Interviewer: The target is the proteic killer suppression protein from Cytophagales: MIVSIRHSELKSLFEKGTARGLSRELKDSLLLWLSVIHAAKEPRDLSIAQVSVLEESSDSYRLTVHGVGTFSFRFVKGEIQELNYRQDQK

The starting binder is a nanobody: DVQLVESGGGLVQPGGSLRLSCAASGFTVNDWLDGWFRQAPGKEREFIGSIGPGSDTTFYAVSEKGRFTISRDNSKNTLYLQMNSLRPEDTAVYYCAALPLRSPDYKIYWGQGTLVTVSS

This is the structural model for those sequences.
């Protein structure tokens, strides 16, 4: 469950369903992918076909979603904390 | 061959309820990430919520404030949006959307929409 977000545009998407500075297609994709991240109870729940999950250190994870970008967060006791996001470079 | 067809829209009074359906073909709704969006006249498309593959776990935009419920019937390959306590501000065209999770195709598929009008 997502409890805090560091990325300002992603925070706006999660809280308000909209954000500035992102393409329409990316906004819609991020909103759908936030549902997967928010529903996760443990890190392996994010290990699905289009997604790579890497534990970088104690409780810190990097999630790469092909075609969307990379999320970073802490996963502690079912909580996703300090969620950040970096769009794929073109 | 992927197709989404929304239905169930119409005119409803404030405070009323309405259930929208999204019939899917060309894919199994349980294997995709499915969601609902809406677009009011003159506004940008707004996210309502989504339901994850293989489970009934849902995520809702905070703005919907607990009035809307997304569900799925795998036997009918159909996604639903139950809307309660409707307000005039809910007047919009409602779209279902699906994102494949088991294919290299990362494109969101959209239905054509169904109109909901909330008015006295």

Where do they meet?

Designer: Mainly along a target helix bearing Asp28, Leu32, Trp33, Ser35 and Val36, which the nanobody covers with its three CDR loops and part of its framework. Numbering is sequential along each chain, not an antibody scheme. None of these binders has been made or assayed, so structures and binding effects are all predictions.

Interviewer: What comes of phenylalanine in place of Ser50 and tryptophan in place of Thr57, in CDR2?

Designer: Predicted binding is greatly reduced. In the template, the best design so far, Ser50 hydrogen-bonds to target Ser35 and Thr57 rests against target Ala39. This candidate cannot be placed reliably; either bulky ring might crowd the helix.

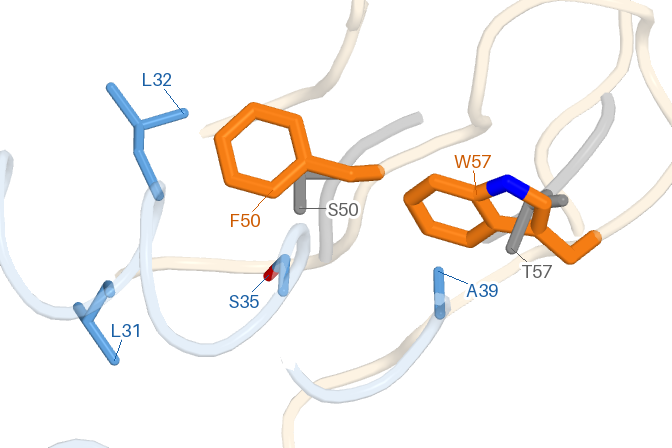
Phenylalanine in place of Ser50 and tryptophan in place of Thr57, old side chains gray and new orange, with target Leu31, Leu32, Ser35 and Ala39 blue. Each close-up shows one of several predicted models, with close polar atoms joined by dashes; only those that persist from model to model count as bonds in the text.

Interviewer: And histidine in place of Ser50, with glutamine in place of Ser103 in CDR3?

Designer: That is predicted to bind more weakly, and its position is uncertain. Ser103 only grazes target Gln50, so I suspect the loss of the small, hydrogen-bonding Ser50, though neither edit is isolated.

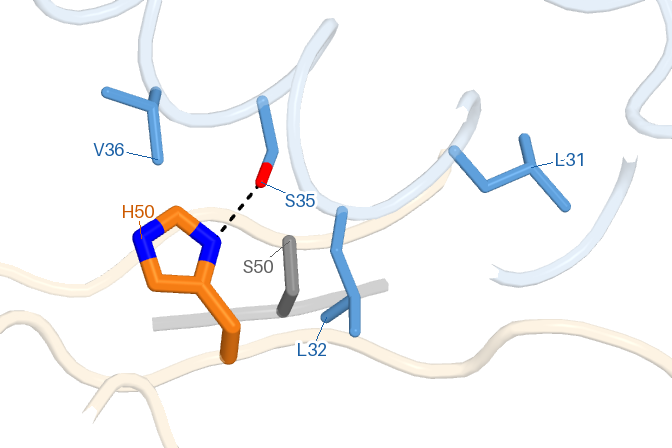
Histidine in place of Ser50, with target Leu31, Leu32, Ser35 and Val36.

Interviewer: What about serine in place of Thr57 and proline in place of Tyr106?

Designer: Predicted binding is essentially unchanged, so the template stays. Serine hardly reaches target Ala39, while the CDR3 proline keeps tyrosine's contact with target Gln50 but loses His66. Binder Ile108 gains target Ser29, perhaps compensating.

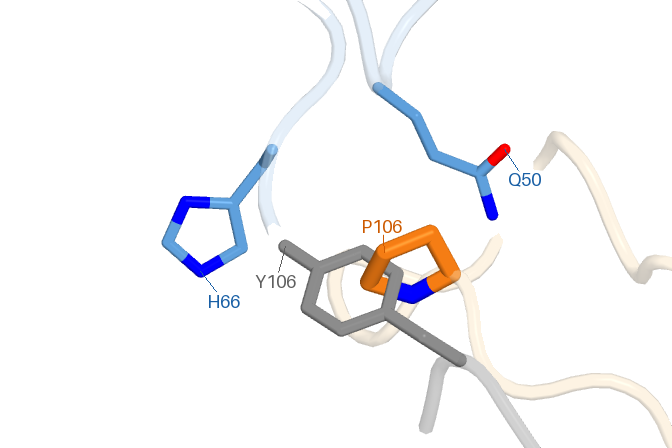
Proline in place of Tyr106, with target Gln50 and His66.

Interviewer: In CDR1, isoleucine in place of Leu33?

Designer: Predicted binding is improved, and this becomes the template. Isoleucine keeps target Leu32 and Val36 and adds Trp33, so its branching may fit this hydrophobic patch better here. Binder Ser50 also gains target Leu32, while binder Phe59 loses target His38.

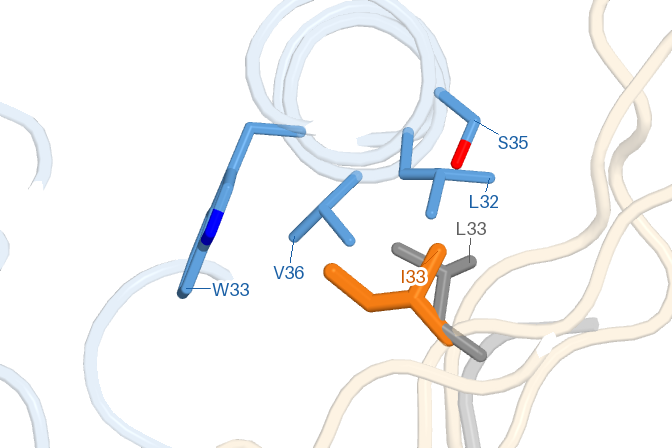
Isoleucine in place of Leu33, with target Leu32, Trp33, Ser35 and Val36.

Interviewer: Leucine in place of Ile51, in CDR2?

Designer: The predicted effect is neutral, and the edit is dropped. Either side chain merely brushes target Ser35.

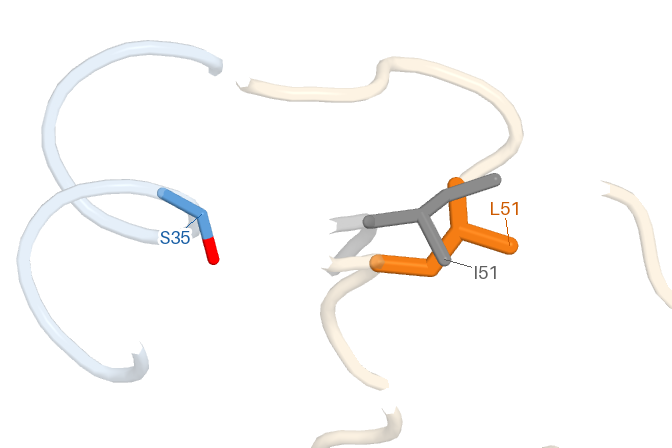
Leucine in place of Ile51, with target Ser35.

Interviewer: Next door, methionine in place of Gly52?

Designer: This is predicted to bind more tightly and is carried forward. Glycine scarcely reaches the helix, whereas methionine lies against target Ser35, Val36 and Ala39, plausibly filling a gap with its flexible, nonpolar chain. Nearby contacts shift, with binder Phe59 trading target Leu34 for His38.

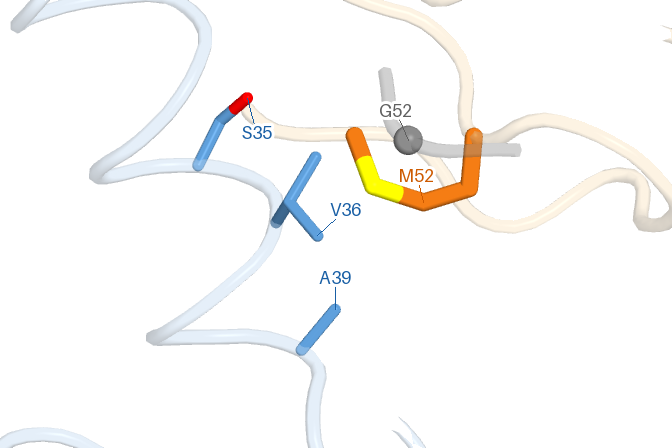
Methionine in place of Gly52, with target Ser35, Val36 and Ala39.

Interviewer: How about leucine in place of Phe59 and glutamine in place of Ile108?

Designer: The predicted effect is strongly negative. In the template, CDR2's Phe59 meets target Phe14, Ser35 and His38, and CDR3's Ile108 covers target Asp28, Ser29 and Leu32. Either edit could spoil that packing, but there is no dependable structure to say which.

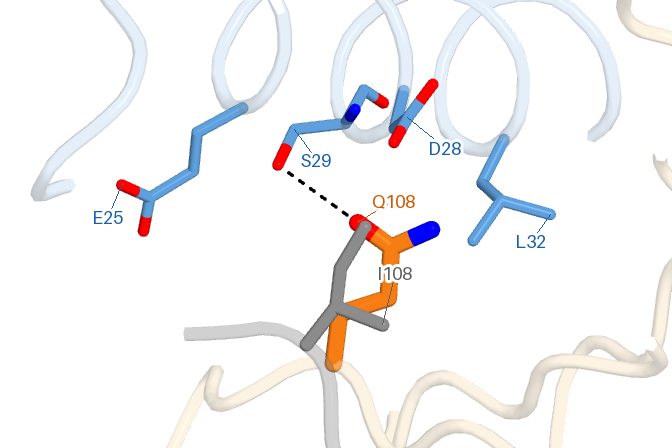
Glutamine in place of Ile108, with target Glu25, Asp28, Ser29 and Leu32.

Interviewer: And threonine in place of Ile108, alone?

Designer: Predicted binding is sharply reduced. Threonine hydrogen-bonds to target Ser29 but gives up isoleucine's packing, and a hydrogen bond to the target's Gln50 backbone passes from binder Leu101 to Tyr106. A polar contact seems a poor substitute for nonpolar bulk beside target Leu32.

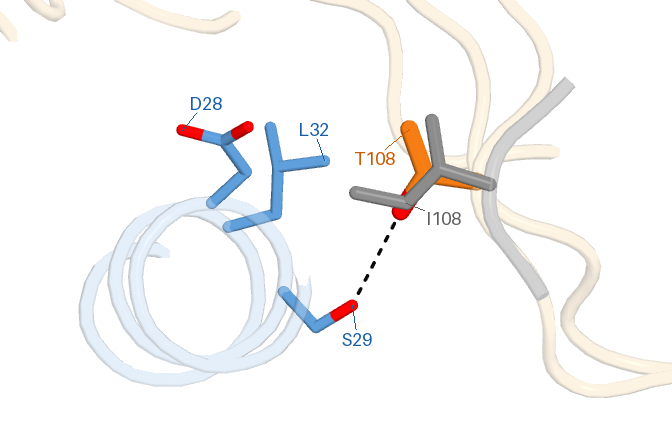
Threonine in place of Ile108, with target Asp28, Ser29 and Leu32.

Interviewer: What of leucine in place of Ile33, with proline in place of Tyr106?

Designer: The predicted effect is positive, and both edits enter the template. Leucine lets go of target Trp33, while proline settles against that ring, leaving tyrosine's partners, target Gln50 and His66. Binder Leu101 gains target Val36 but loses its backbone hydrogen bond to target Gln50. Neither edit earns the credit alone, and their different showing earlier suggests that context, perhaps Met52, matters.

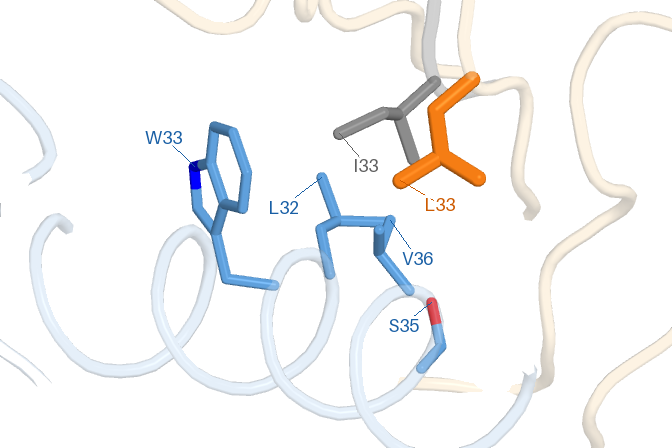
Leucine in place of Ile33, with target Leu32, Trp33, Ser35 and Val36.

Interviewer: Tyrosine in place of Thr57, plus arginine in place of Ile108?

Designer: The candidate is predicted to bind far more weakly. Tyrosine meets target Ala39 more fully, and arginine forms a salt bridge with target Glu25, hydrogen-bonds to Ser29 and still touches Leu32. However, isoleucine's contact with target Asp28 goes, binder Met52 loses target Val36, and binder Leu99 loses target Leu32. Disturbed packing may outweigh the polar gains.

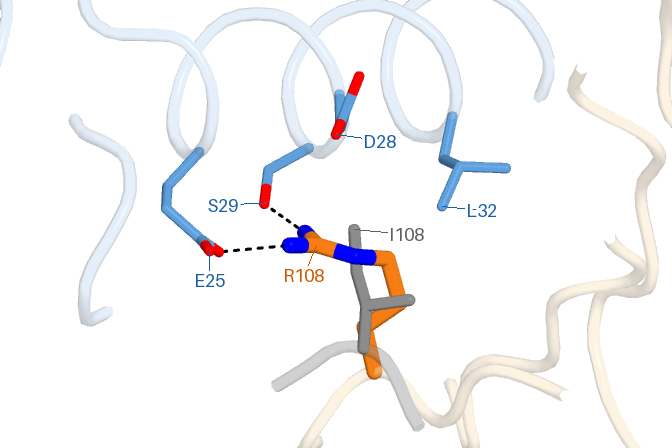
Arginine in place of Ile108, with target Glu25, Asp28, Ser29 and Leu32.

Interviewer: What does tyrosine in place of Met52 do?

Designer: Predicted binding is greatly reduced. The ring keeps target Val36 and Ala39 but loses Ser35, and binder Leu33 parts from target Val36. Although CDR3 gains contacts, a rigid ring probably fits poorly where methionine can bend.

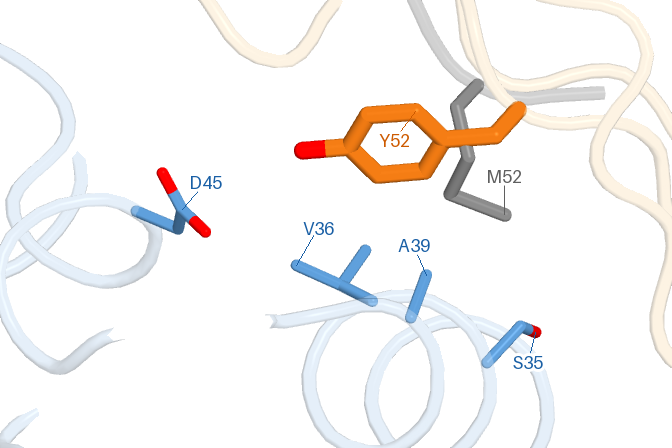
Tyrosine in place of Met52, with target Ser35, Val36, Ala39 and Asp45.

Interviewer: Leucine in place of Pro104, in CDR3?

Designer: Predicted binding is about the same, so proline stays. Both residues only skim target Gln50 and His66.

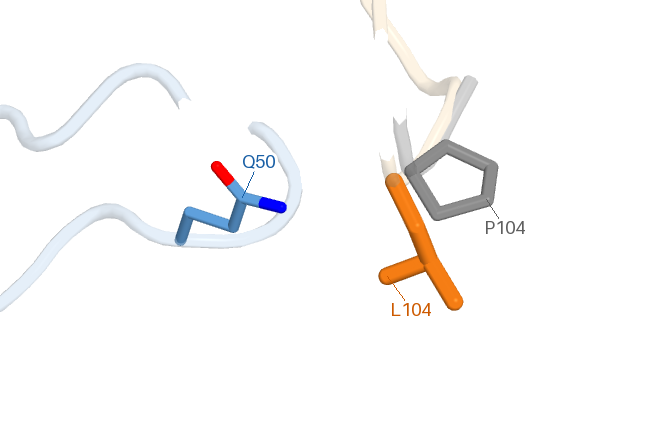
Leucine in place of Pro104, with target Gln50.

Interviewer: And leucine in place of Ser50, with methionine in place of Leu101?

Designer: The predicted effect is strongly negative, with no trustworthy arrangement of the complex. Leucine cannot make serine's hydrogen bond to target Ser35, and methionine may upset CDR3's fit against target Trp33, Val36 and Ile48. Either could be responsible.

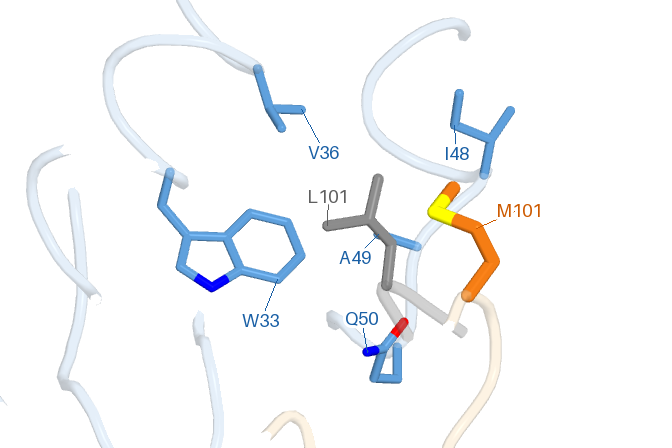
Methionine in place of Leu101, with target Trp33, Val36 and Ile48.

Interviewer: How about leucine in place of Met52 and alanine in place of Ser103?

Designer: Predicted binding is reduced. Leucine only grazes target Ser35 and Ala39 and misses Val36, while alanine, like serine, hardly meets target Gln50. Losing methionine's reach is the likelier cause, though unproven.

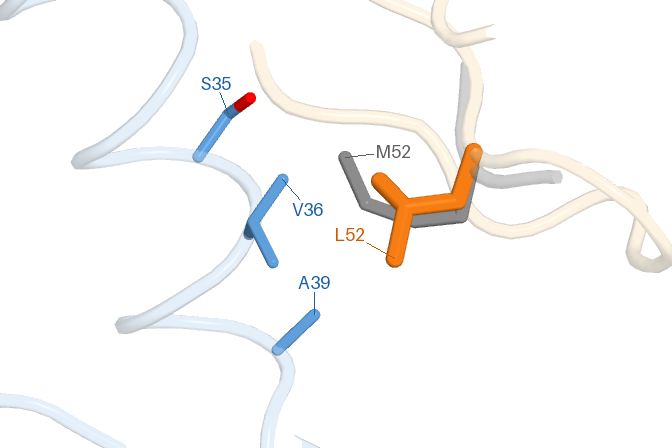
Leucine in place of Met52, with target Ser35, Val36 and Ala39.

Interviewer: Asparagine in place of Pro100?

Designer: The predicted effect is neutral, and the template stands. Neither residue makes lasting contact with the target from this CDR3 position.

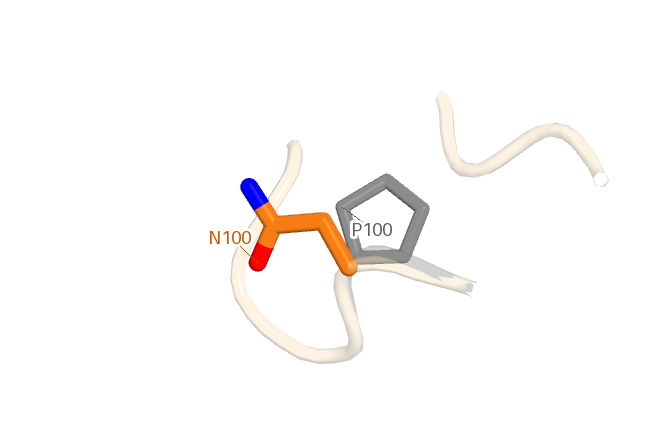
Asparagine in place of Pro100, with no target residue near enough to draw.

Interviewer: Tyrosine in place of Phe59, with threonine in place of Asp105?

Designer: Predicted binding is effectively unchanged, so neither is kept. Tyrosine preserves the ring's contacts with target Phe14, Ser35 and His38. In CDR3, threonine sits more closely against target His66, without evident benefit.

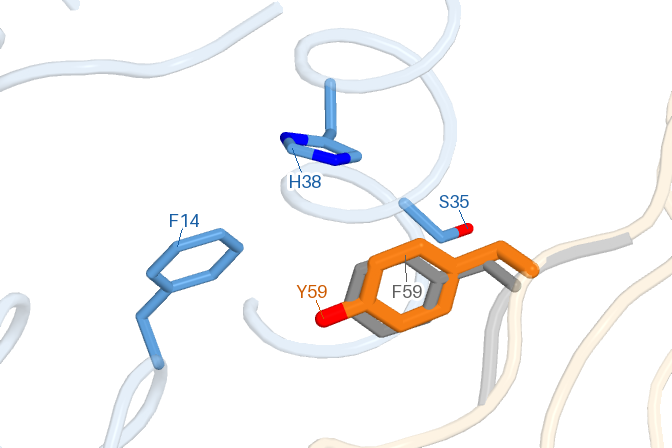
Tyrosine in place of Phe59, with target Phe14, Ser35 and His38.

Interviewer: Which candidate is best overall?

Designer: The one with methionine in place of Gly52 and proline in place of Tyr106, with Leu33 restored. It is predicted to bind far more tightly than the start, through a confidently modelled interface.

Its sequence is: DVQLVESGGGLVQPGGSLRLSCAASGFTVNDWLDGWFRQAPGKEREFIGSIMPGSDTTFYAVSEKGRFTISRDNSKNTLYLQMNSLRPEDTAVYYCAALPLRSPDPKIYWGQGTLVTVSS

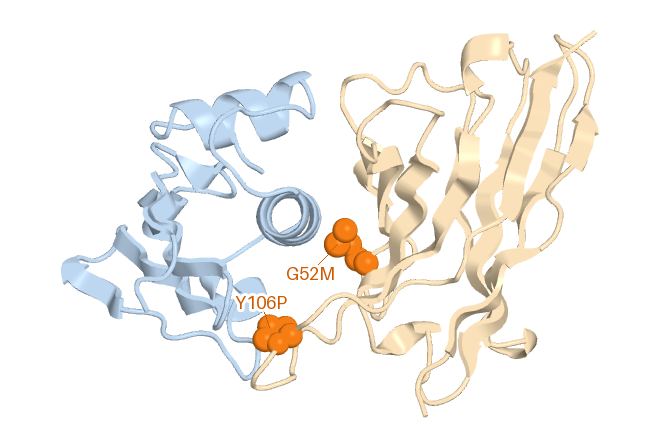
The whole final complex, target pale blue and binder pale orange, with binder Met52 and Pro106 as orange spheres.

Interviewer: So what does this target want from a binder?

Designer: The predictions favor close nonpolar packing along its helix. That means flexible Met52 against target Ser35, Val36 and Ala39, hydrophobic Ile108 beside target Leu32, and binder Leu33, Leu99, Leu101 and Pro106 around the patch of target Leu32, Trp33 and Val36. On evidence from paired edits, they also favor a small hydrogen-bonding residue at binder position 50 and accept either phenylalanine or tyrosine at 59. Framework salt bridges, from binder Glu44 and Arg45 to target Lys27 and Asp28, border the site, though no edit probes them.

Avoid bulk at binder position 50, tyrosine and probably leucine at 52, and polar or charged residues at 108, even when they offer a new hydrogen bond or salt bridge.